Student: The target is a carrier domain-containing protein from Streptomyces, possibly just one domain of it. The site is a mostly helical surface that mixes hydrophobic and acidic side chains.

Target sequence: MRPARTQEDAITTEHREGTAESTGAWLPSLIGELLGLDGRRLPADRPLGELGIDSLTAAQLSVEVEERTDVTIPLERFLGEETLQDLVRELEREAGEAGARGAGA

Starting minibinder: PSVEEVKREIRELLDAGDSANATLIIRRGEQLYRLAEELARAGDPAVPEAEIEHDLEAADNVMKIARRRQ

Modelled complex:
């Protein structure tokens, strides 16, 4: 058996959601989807707990965020005083620190 | 029990914030999933499919969160 050709960039077979998306785009979209709202219209400067997120929705968000980012946001943070803007900034900071690679933004 | 009653019970367990409730949360999540499937089979036009889908997703995700806390 001989080694395969070394053109590793020729294959794009991986299905990785959010590989190139910014947190500022996908997080509001996810929240809006779960609340039945347009994520682009979510107020970024209001406490998340005032948007109508309950503990059940918060659990859903915690799981989805962790699956996409490997960052564990306890569900209580979606019920608290932090804003959507605060979480986006935190997740962007974590992504920048974890992967100092060329951003696929 | 209705979907809404099961969801209320899950919210109460989550609000308690006690990892000792993880097994109960998983069992209630399974119950929610089963109830949502029953609603889908019933085909009641008064129950939007989007709500059924949200309930199925909610059940799955709440069970995942409970398993991760164990």

How do they meet?

Tutor: Every structure and effect we discuss is computed rather than measured, so real binding may differ. On binder helix 1, Lys7, Arg11 and Leu14 surround target Leu56. Arg11 also pairs with target Asp54, and binder Asp15 hydrogen-bonds to target Ser55. On helix 3, Ala58, Asn61, Lys64 and Ile65 lie along target Gln60 and Val63, while binder Lys64, Arg68 and Arg69 form salt bridges with target Glu67, Glu66 and Glu76, respectively.

Student: How would you describe the impact of L14W with A58H on binding?

Tutor: Strongly negative, by prediction. Binder Leu14 originally rests against target Ser55 and Leu56, and binder Ala58 against target Gln60. The variant has no reliable placement on the target. Both replacements are bulkier, so crowding is plausible, but neither mutation can be blamed alone.

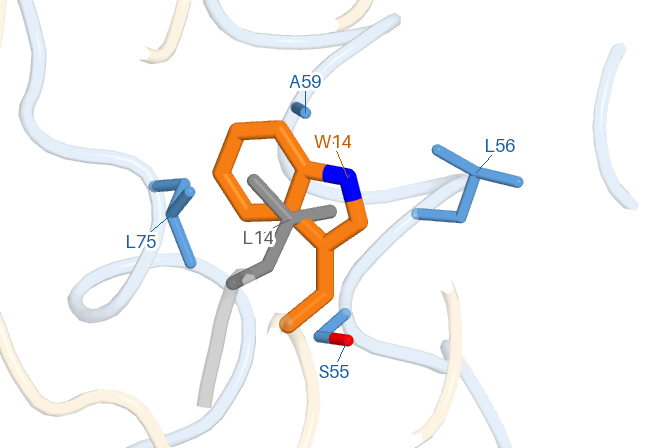
L14W near target Ser55, Leu56, Ala59 and Leu75, with the old side chain gray, the new one orange and target residues blue. Only one of the repeated predictions is pictured each time, with dashes for its possible hydrogen bonds; the text goes by what most predictions agree on, which may be fewer bonds.

Student: Does L14F favour binding or disfavour it?

Tutor: Neither, the prediction suggests. Binder residue 14 trades target Ser55 and Leu56 for Ala59 and Leu75, so one hydrophobic contact may compensate for another. The starting design remains the running best.

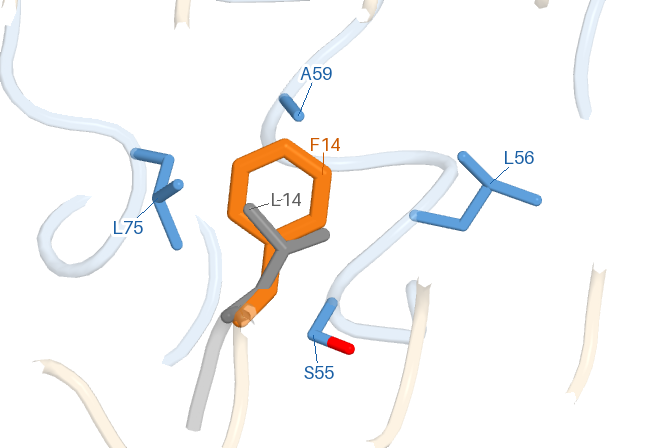
L14F among target Ser55, Leu56, Ala59 and Leu75.

Student: Does H54Y improve complementarity with the target?

Tutor: No, predicted binding worsens sharply. His54, on binder helix 3, only grazes target Glu33, Leu34 and Gln60, yet with tyrosine no convincing complex emerges. There may be too little room for the larger ring.

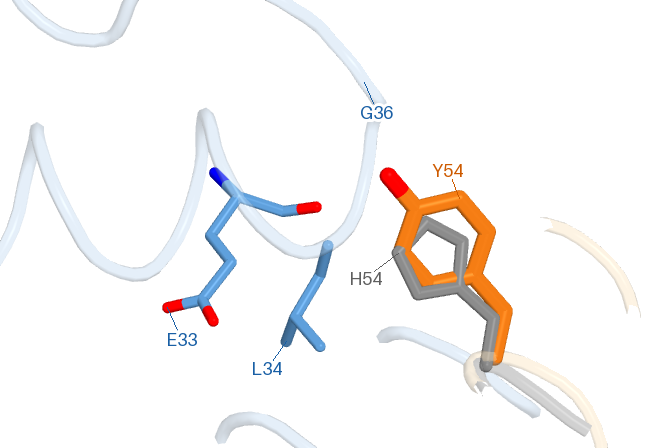
H54Y overlaid on the earlier pose, near target Glu33, Leu34 and Gly36.

Student: True or false: H54F with R68L strengthens binding.

Tutor: False; binding is expected to weaken, and the binder's placement becomes uncertain. Phenylalanine puts a nonpolar ring near target Glu33, while leucine cannot keep the salt bridge to target Glu66. Either could contribute.

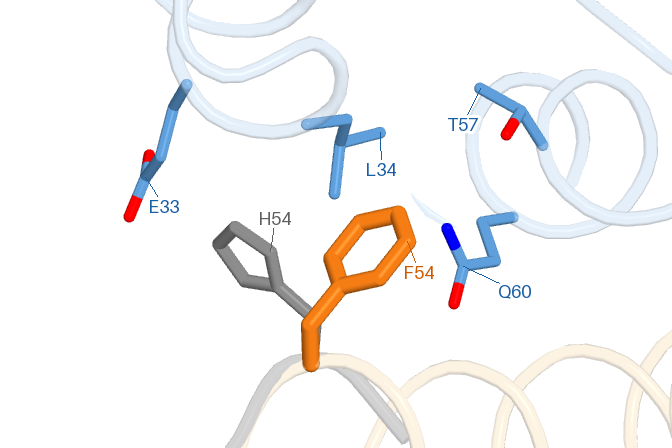
H54F overlaid on the earlier pose, with target Glu33, Leu34, Thr57 and Gln60.

Student: What is the impact of D60R with R68K?

Tutor: Positive, by prediction, and this variant becomes the running best. Binder Lys68 keeps the bridge to target Glu66, and binder Ile65 gains contact with target Ala59. Binder residue 60, also on helix 3, has no stable partner before or after, though swapping negative charge for positive may suit this acidic surface. This comparison cannot divide the credit.

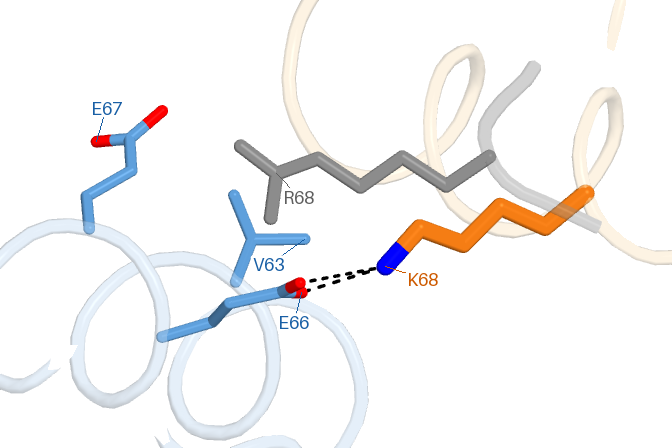
R68K beside target Val63, Glu66 and Glu67.

Student: Does L14M favour binding or disfavour it?

Tutor: It heavily disfavours predicted binding. Leucine sits against target Ser55 and Leu56, whereas the methionine variant finds no dependable bound position. A flexible, unbranched chain may fill that spot less well despite being hydrophobic.

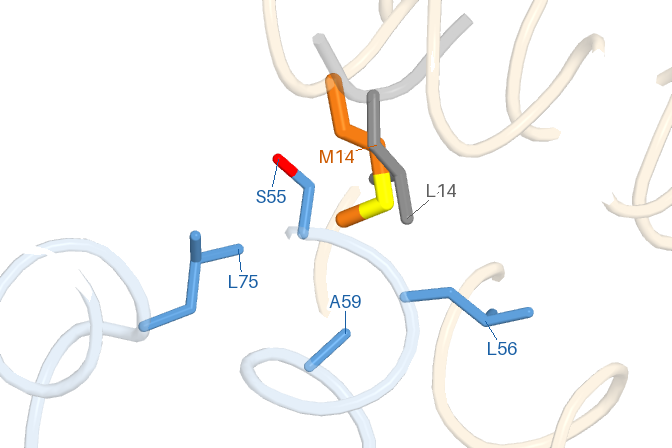
L14M with target Ser55, Leu56, Ala59 and Leu75.

Student: Does L14M combined with K68R improve the fit?

Tutor: No, modelled binding is much worse. Binder Met14 touches target Ser55 but not Leu56, while binder Arg68 keeps the bridge to target Glu66. Hydrogen bonds present in the running best also vanish: a backbone bond between binder Arg11 and target Ser55, and the bond from binder Asn61 to target Glu64. Given its effect alone, methionine is probably the main cause.

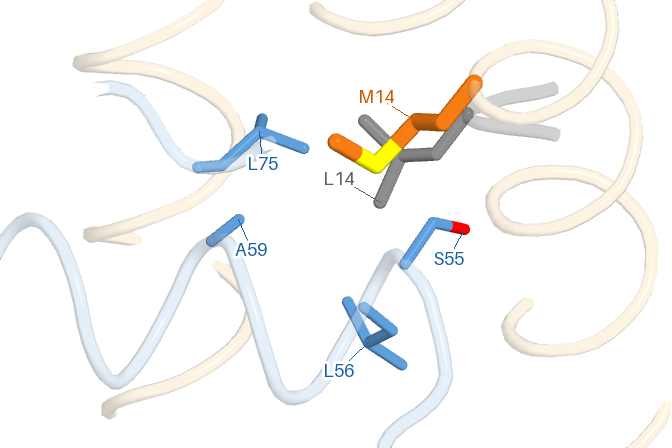
L14M in the paired variant, near target Ser55, Leu56, Ala59 and Leu75.

Student: True or false: K68R alone strengthens binding.

Tutor: False; predicted binding gets weaker. Both side chains pair with target Glu66, so the contacts do not explain the difference. This reversal does suggest that lysine contributes to the gain from D60R with R68K.

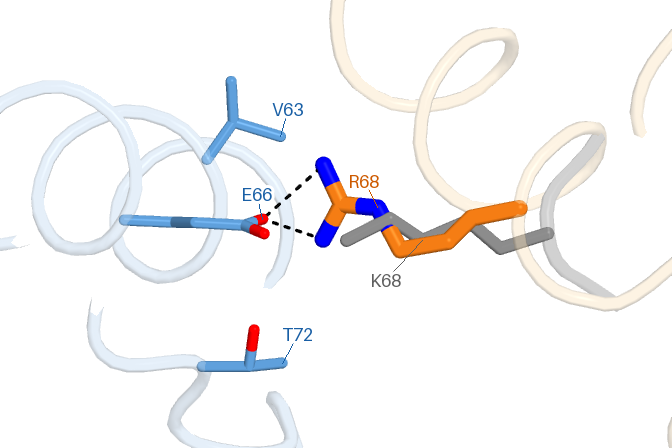
K68R beside target Val63, Glu66 and Thr72.

Student: How would you describe the impact of A58S?

Tutor: Negative, according to the prediction. Binder Ala58 nestles against target Gln60, while serine merely brushes it and target Leu56. Binder Asn61 also loses its hydrogen bond to target Glu64. A hydroxyl may be costly here if it sheds water without finding a partner.

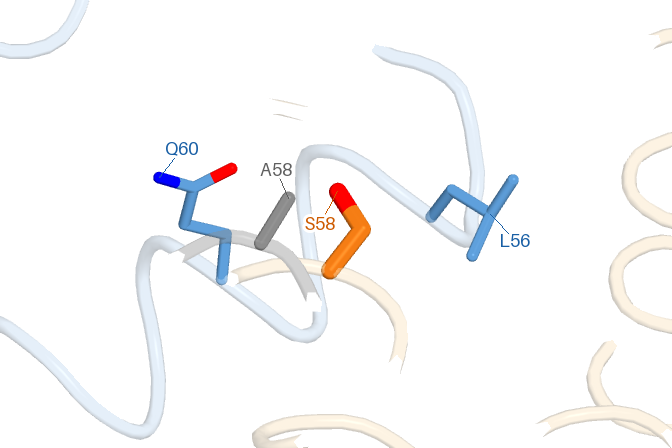
A58S next to target Leu56 and Gln60.

Student: Does D15N with R69V favour binding or disfavour it?

Tutor: It is predicted to disfavour it. Binder Asn15 preserves the hydrogen bond to target Ser55, but binder Val69 loses the salt bridge to target Glu76 and makes no lasting contact. That loss is the obvious suspect, although the mutations are not separated.

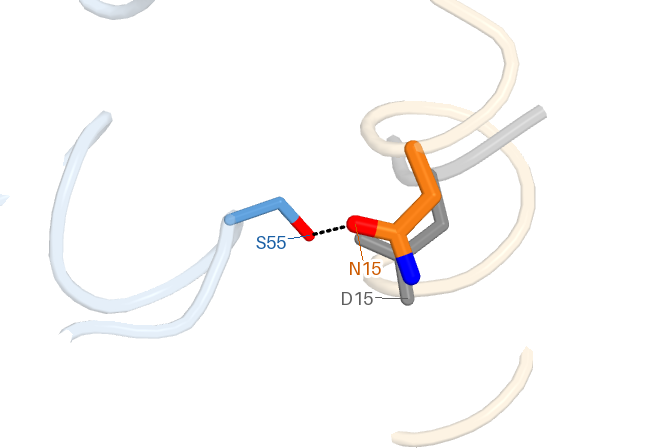
D15N beside target Ser55.

Student: Does K7F improve complementarity at the interface?

Tutor: No, computed binding falls steeply. Binder Lys7 lies against target Leu56, and with phenylalanine the binder cannot be placed with confidence. Lysine offers a flexible hydrocarbon stem and a positive tip, which may suit a leucine on an acidic target better than a rigid, neutral ring does.

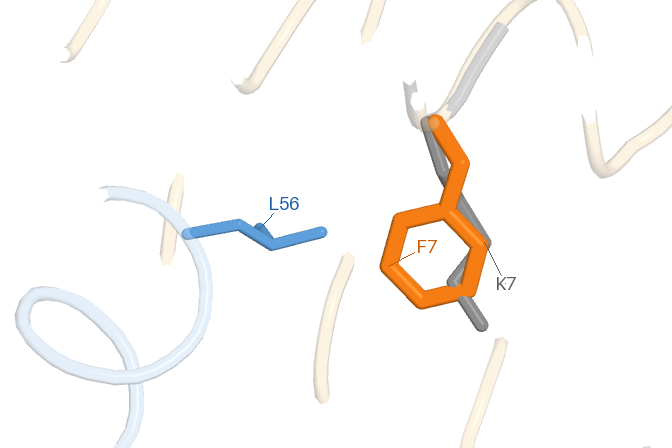
K7F overlaid on the earlier pose, beside target Leu56.

Student: True or false: K64H with K68R strengthens binding.

Tutor: False; modelled binding weakens. Binder His64 still touches target Val63, but exchanges the salt bridge with target Glu67 for a hydrogen bond to Glu66. Binder Arg68 keeps its bridge and adds contact with target Thr72, while binder Asn61 loses its bond to target Glu64. Since K68R is unfavourable alone, histidine's share is unclear.

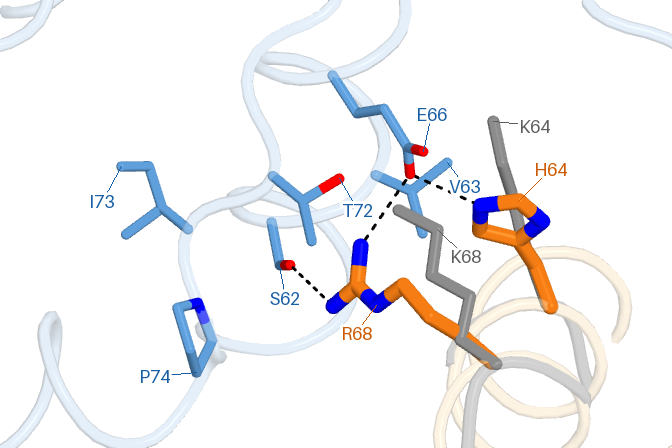
K64H and K68R, with the old binder overlaid on the new pose, near target Val63, Glu66 and Thr72.

Student: What impact does R11H have on binding?

Tutor: A very negative one is expected. Binder Arg11 contacts target Leu56, forms a salt bridge with Asp54 and shares a backbone hydrogen bond with Ser55. With histidine, no trustworthy arrangement appears. Shorter and mostly neutral, it probably cannot do all those jobs.

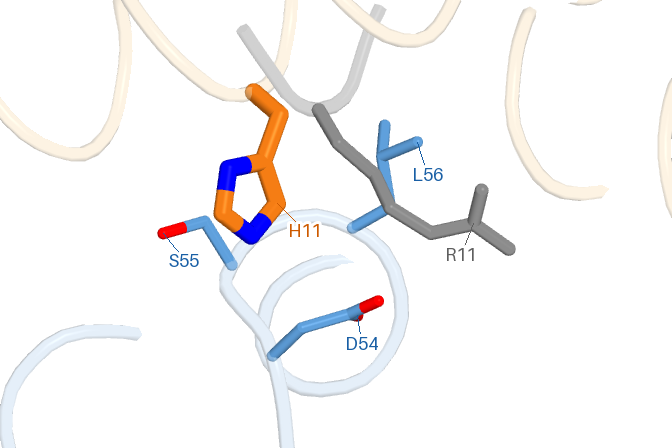
R11H with target Asp54, Ser55 and Leu56.

Student: Does N61A favour binding or disfavour it?

Tutor: It strongly favours predicted binding, and joins D60R and R68K in the running best. Binder Ala61 gives up the hydrogen bond to target Glu64 but stays against target Gln60 and Val63, and binder Ala58 now reaches target Leu56. A small, helix-friendly residue may let the surfaces settle together, outweighing the lost bond.

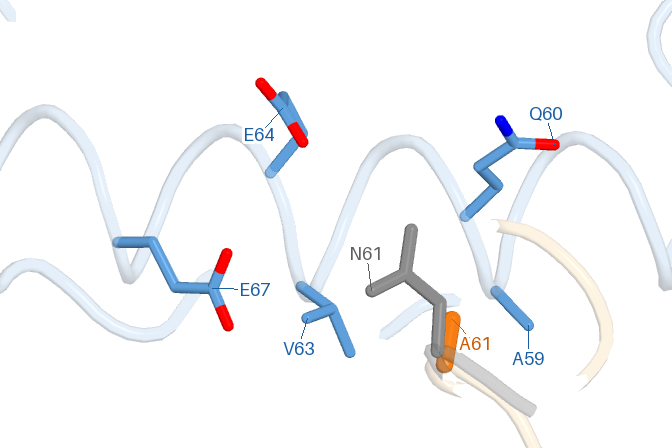
N61A among target Ala59, Gln60, Val63, Glu64 and Glu67.

Student: Does L14F improve complementarity on this background?

Tutor: No, predicted binding worsens greatly. Binder residue 14 again shifts from target Ser55 and Leu56 to Ala59 and Leu75, but now binder Lys64 also loses its packing against target Val63. The same mutation is neutral in the starting design, so perhaps the adjusted interface has less slack for a ring.

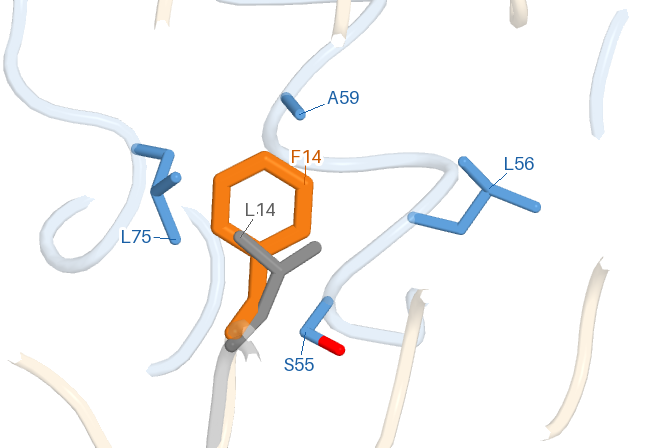
L14F near target Ser55, Leu56, Ala59 and Leu75.

Student: True or false: I65F strengthens binding.

Tutor: False; computed binding gets weaker. Binder Phe65 keeps target Ala59 and Val63 and adds Ser62 and Leu75. Binder Leu14 and Val62 also gain target Ala59 and Leu56, respectively. However, binder His54 no longer rests against target Glu33 and Leu34, nor binder Ala61 against target Val63. The ring may gain local contact by levering helix 3 away elsewhere.

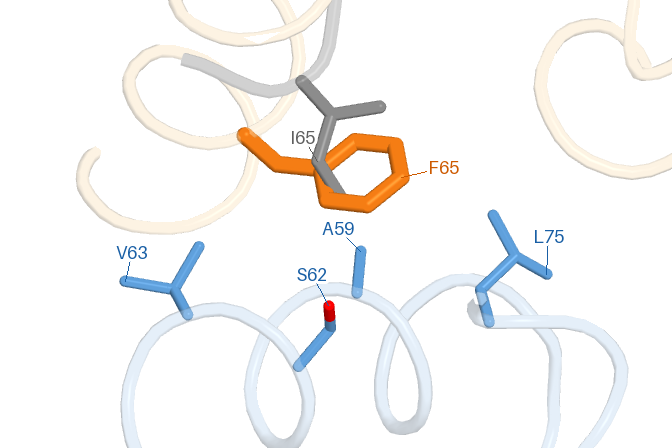
I65F among target Ala59, Ser62, Val63 and Leu75.

Student: How would you describe the impact of H54Q with K68R?

Tutor: Negligible, by prediction, so the running best stands. There, binder His54 touches target Glu33 and Leu34 and hydrogen-bonds to Glu33. Glutamine keeps the Leu34 contact and bonds to that residue's backbone instead, while binder Arg68 retains the bridge to target Glu66. Glutamine seems tolerated and might offset a cost from arginine, but no variant isolates it.

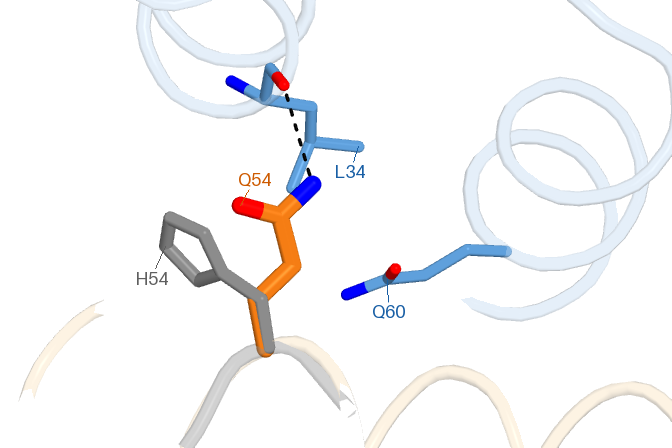
H54Q, with the old binder overlaid on the new pose, near target Leu34 and Gln60.

Student: Does D15E with H54F favour binding or disfavour it?

Tutor: It is expected to disfavour it severely, and no well-defined complex remains. Lengthening binder Asp15 may spoil its hydrogen bond to target Ser55, and phenylalanine cannot replace histidine's bond to target Glu33. Every variant with phenylalanine or tyrosine at binder position 54 fares poorly, but D15E may also contribute.

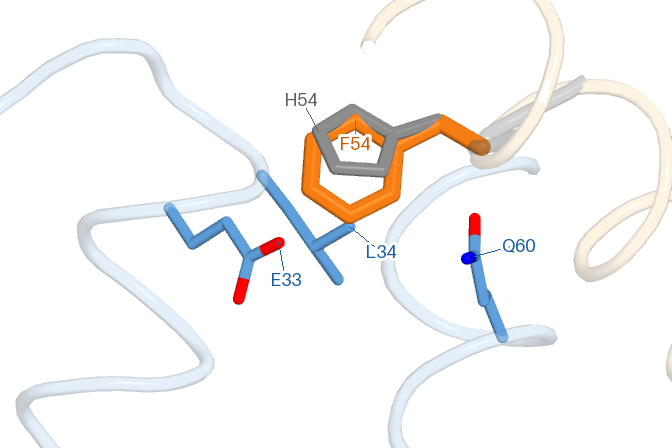
H54F overlaid on the earlier pose, beside target Glu33, Leu34 and Gln60.

Student: Which design comes out best overall?

Tutor: The one carrying D60R, N61A and R68K. It is predicted to bind far better than the start, with a confidently modelled interface.

Its sequence: PSVEEVKREIRELLDAGDSANATLIIRRGEQLYRLAEELARAGDPAVPEAEIEHDLEAARAVMKIARKRQ

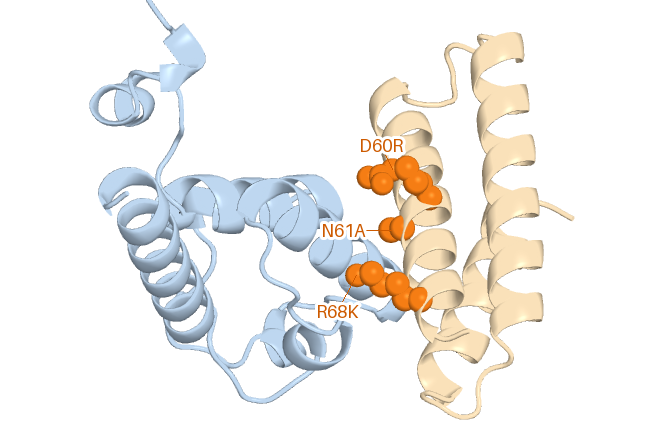
The whole final complex, with the target pale blue, the binder pale orange and side chains that differ from the start as orange spheres.

Student: So what does this target want from a binder?

Tutor: On binder helix 1, the predictions favour Lys7, Arg11 and Leu14 around target Leu56, with Arg11 also bridging to target Asp54 and binder Asp15 bonding to target Ser55. On helix 3, they favour small alanines at 58 and 61 and a medium-sized hydrophobic Ile65, together covering target Leu56, Ala59, Gln60 and Val63. Binder position 54 appears to suit a modest polar side chain, histidine or perhaps glutamine.

Around that core, they favour positive charge. In the best design, binder Arg60 and Lys64 both pair with target Glu67, binder Lys68 with target Glu66, and binder Arg69 with target Glu76. Binder Glu57 remains near target Glu64, a possible repulsion that no variant tests.

The predictions argue against larger rings at binder positions 7, 14, 54 and 65, methionine at 14, histidine at 11, serine at 58 and arginine in place of Lys68. They favour a close fit over added bulk, even when the bulk brings new contacts.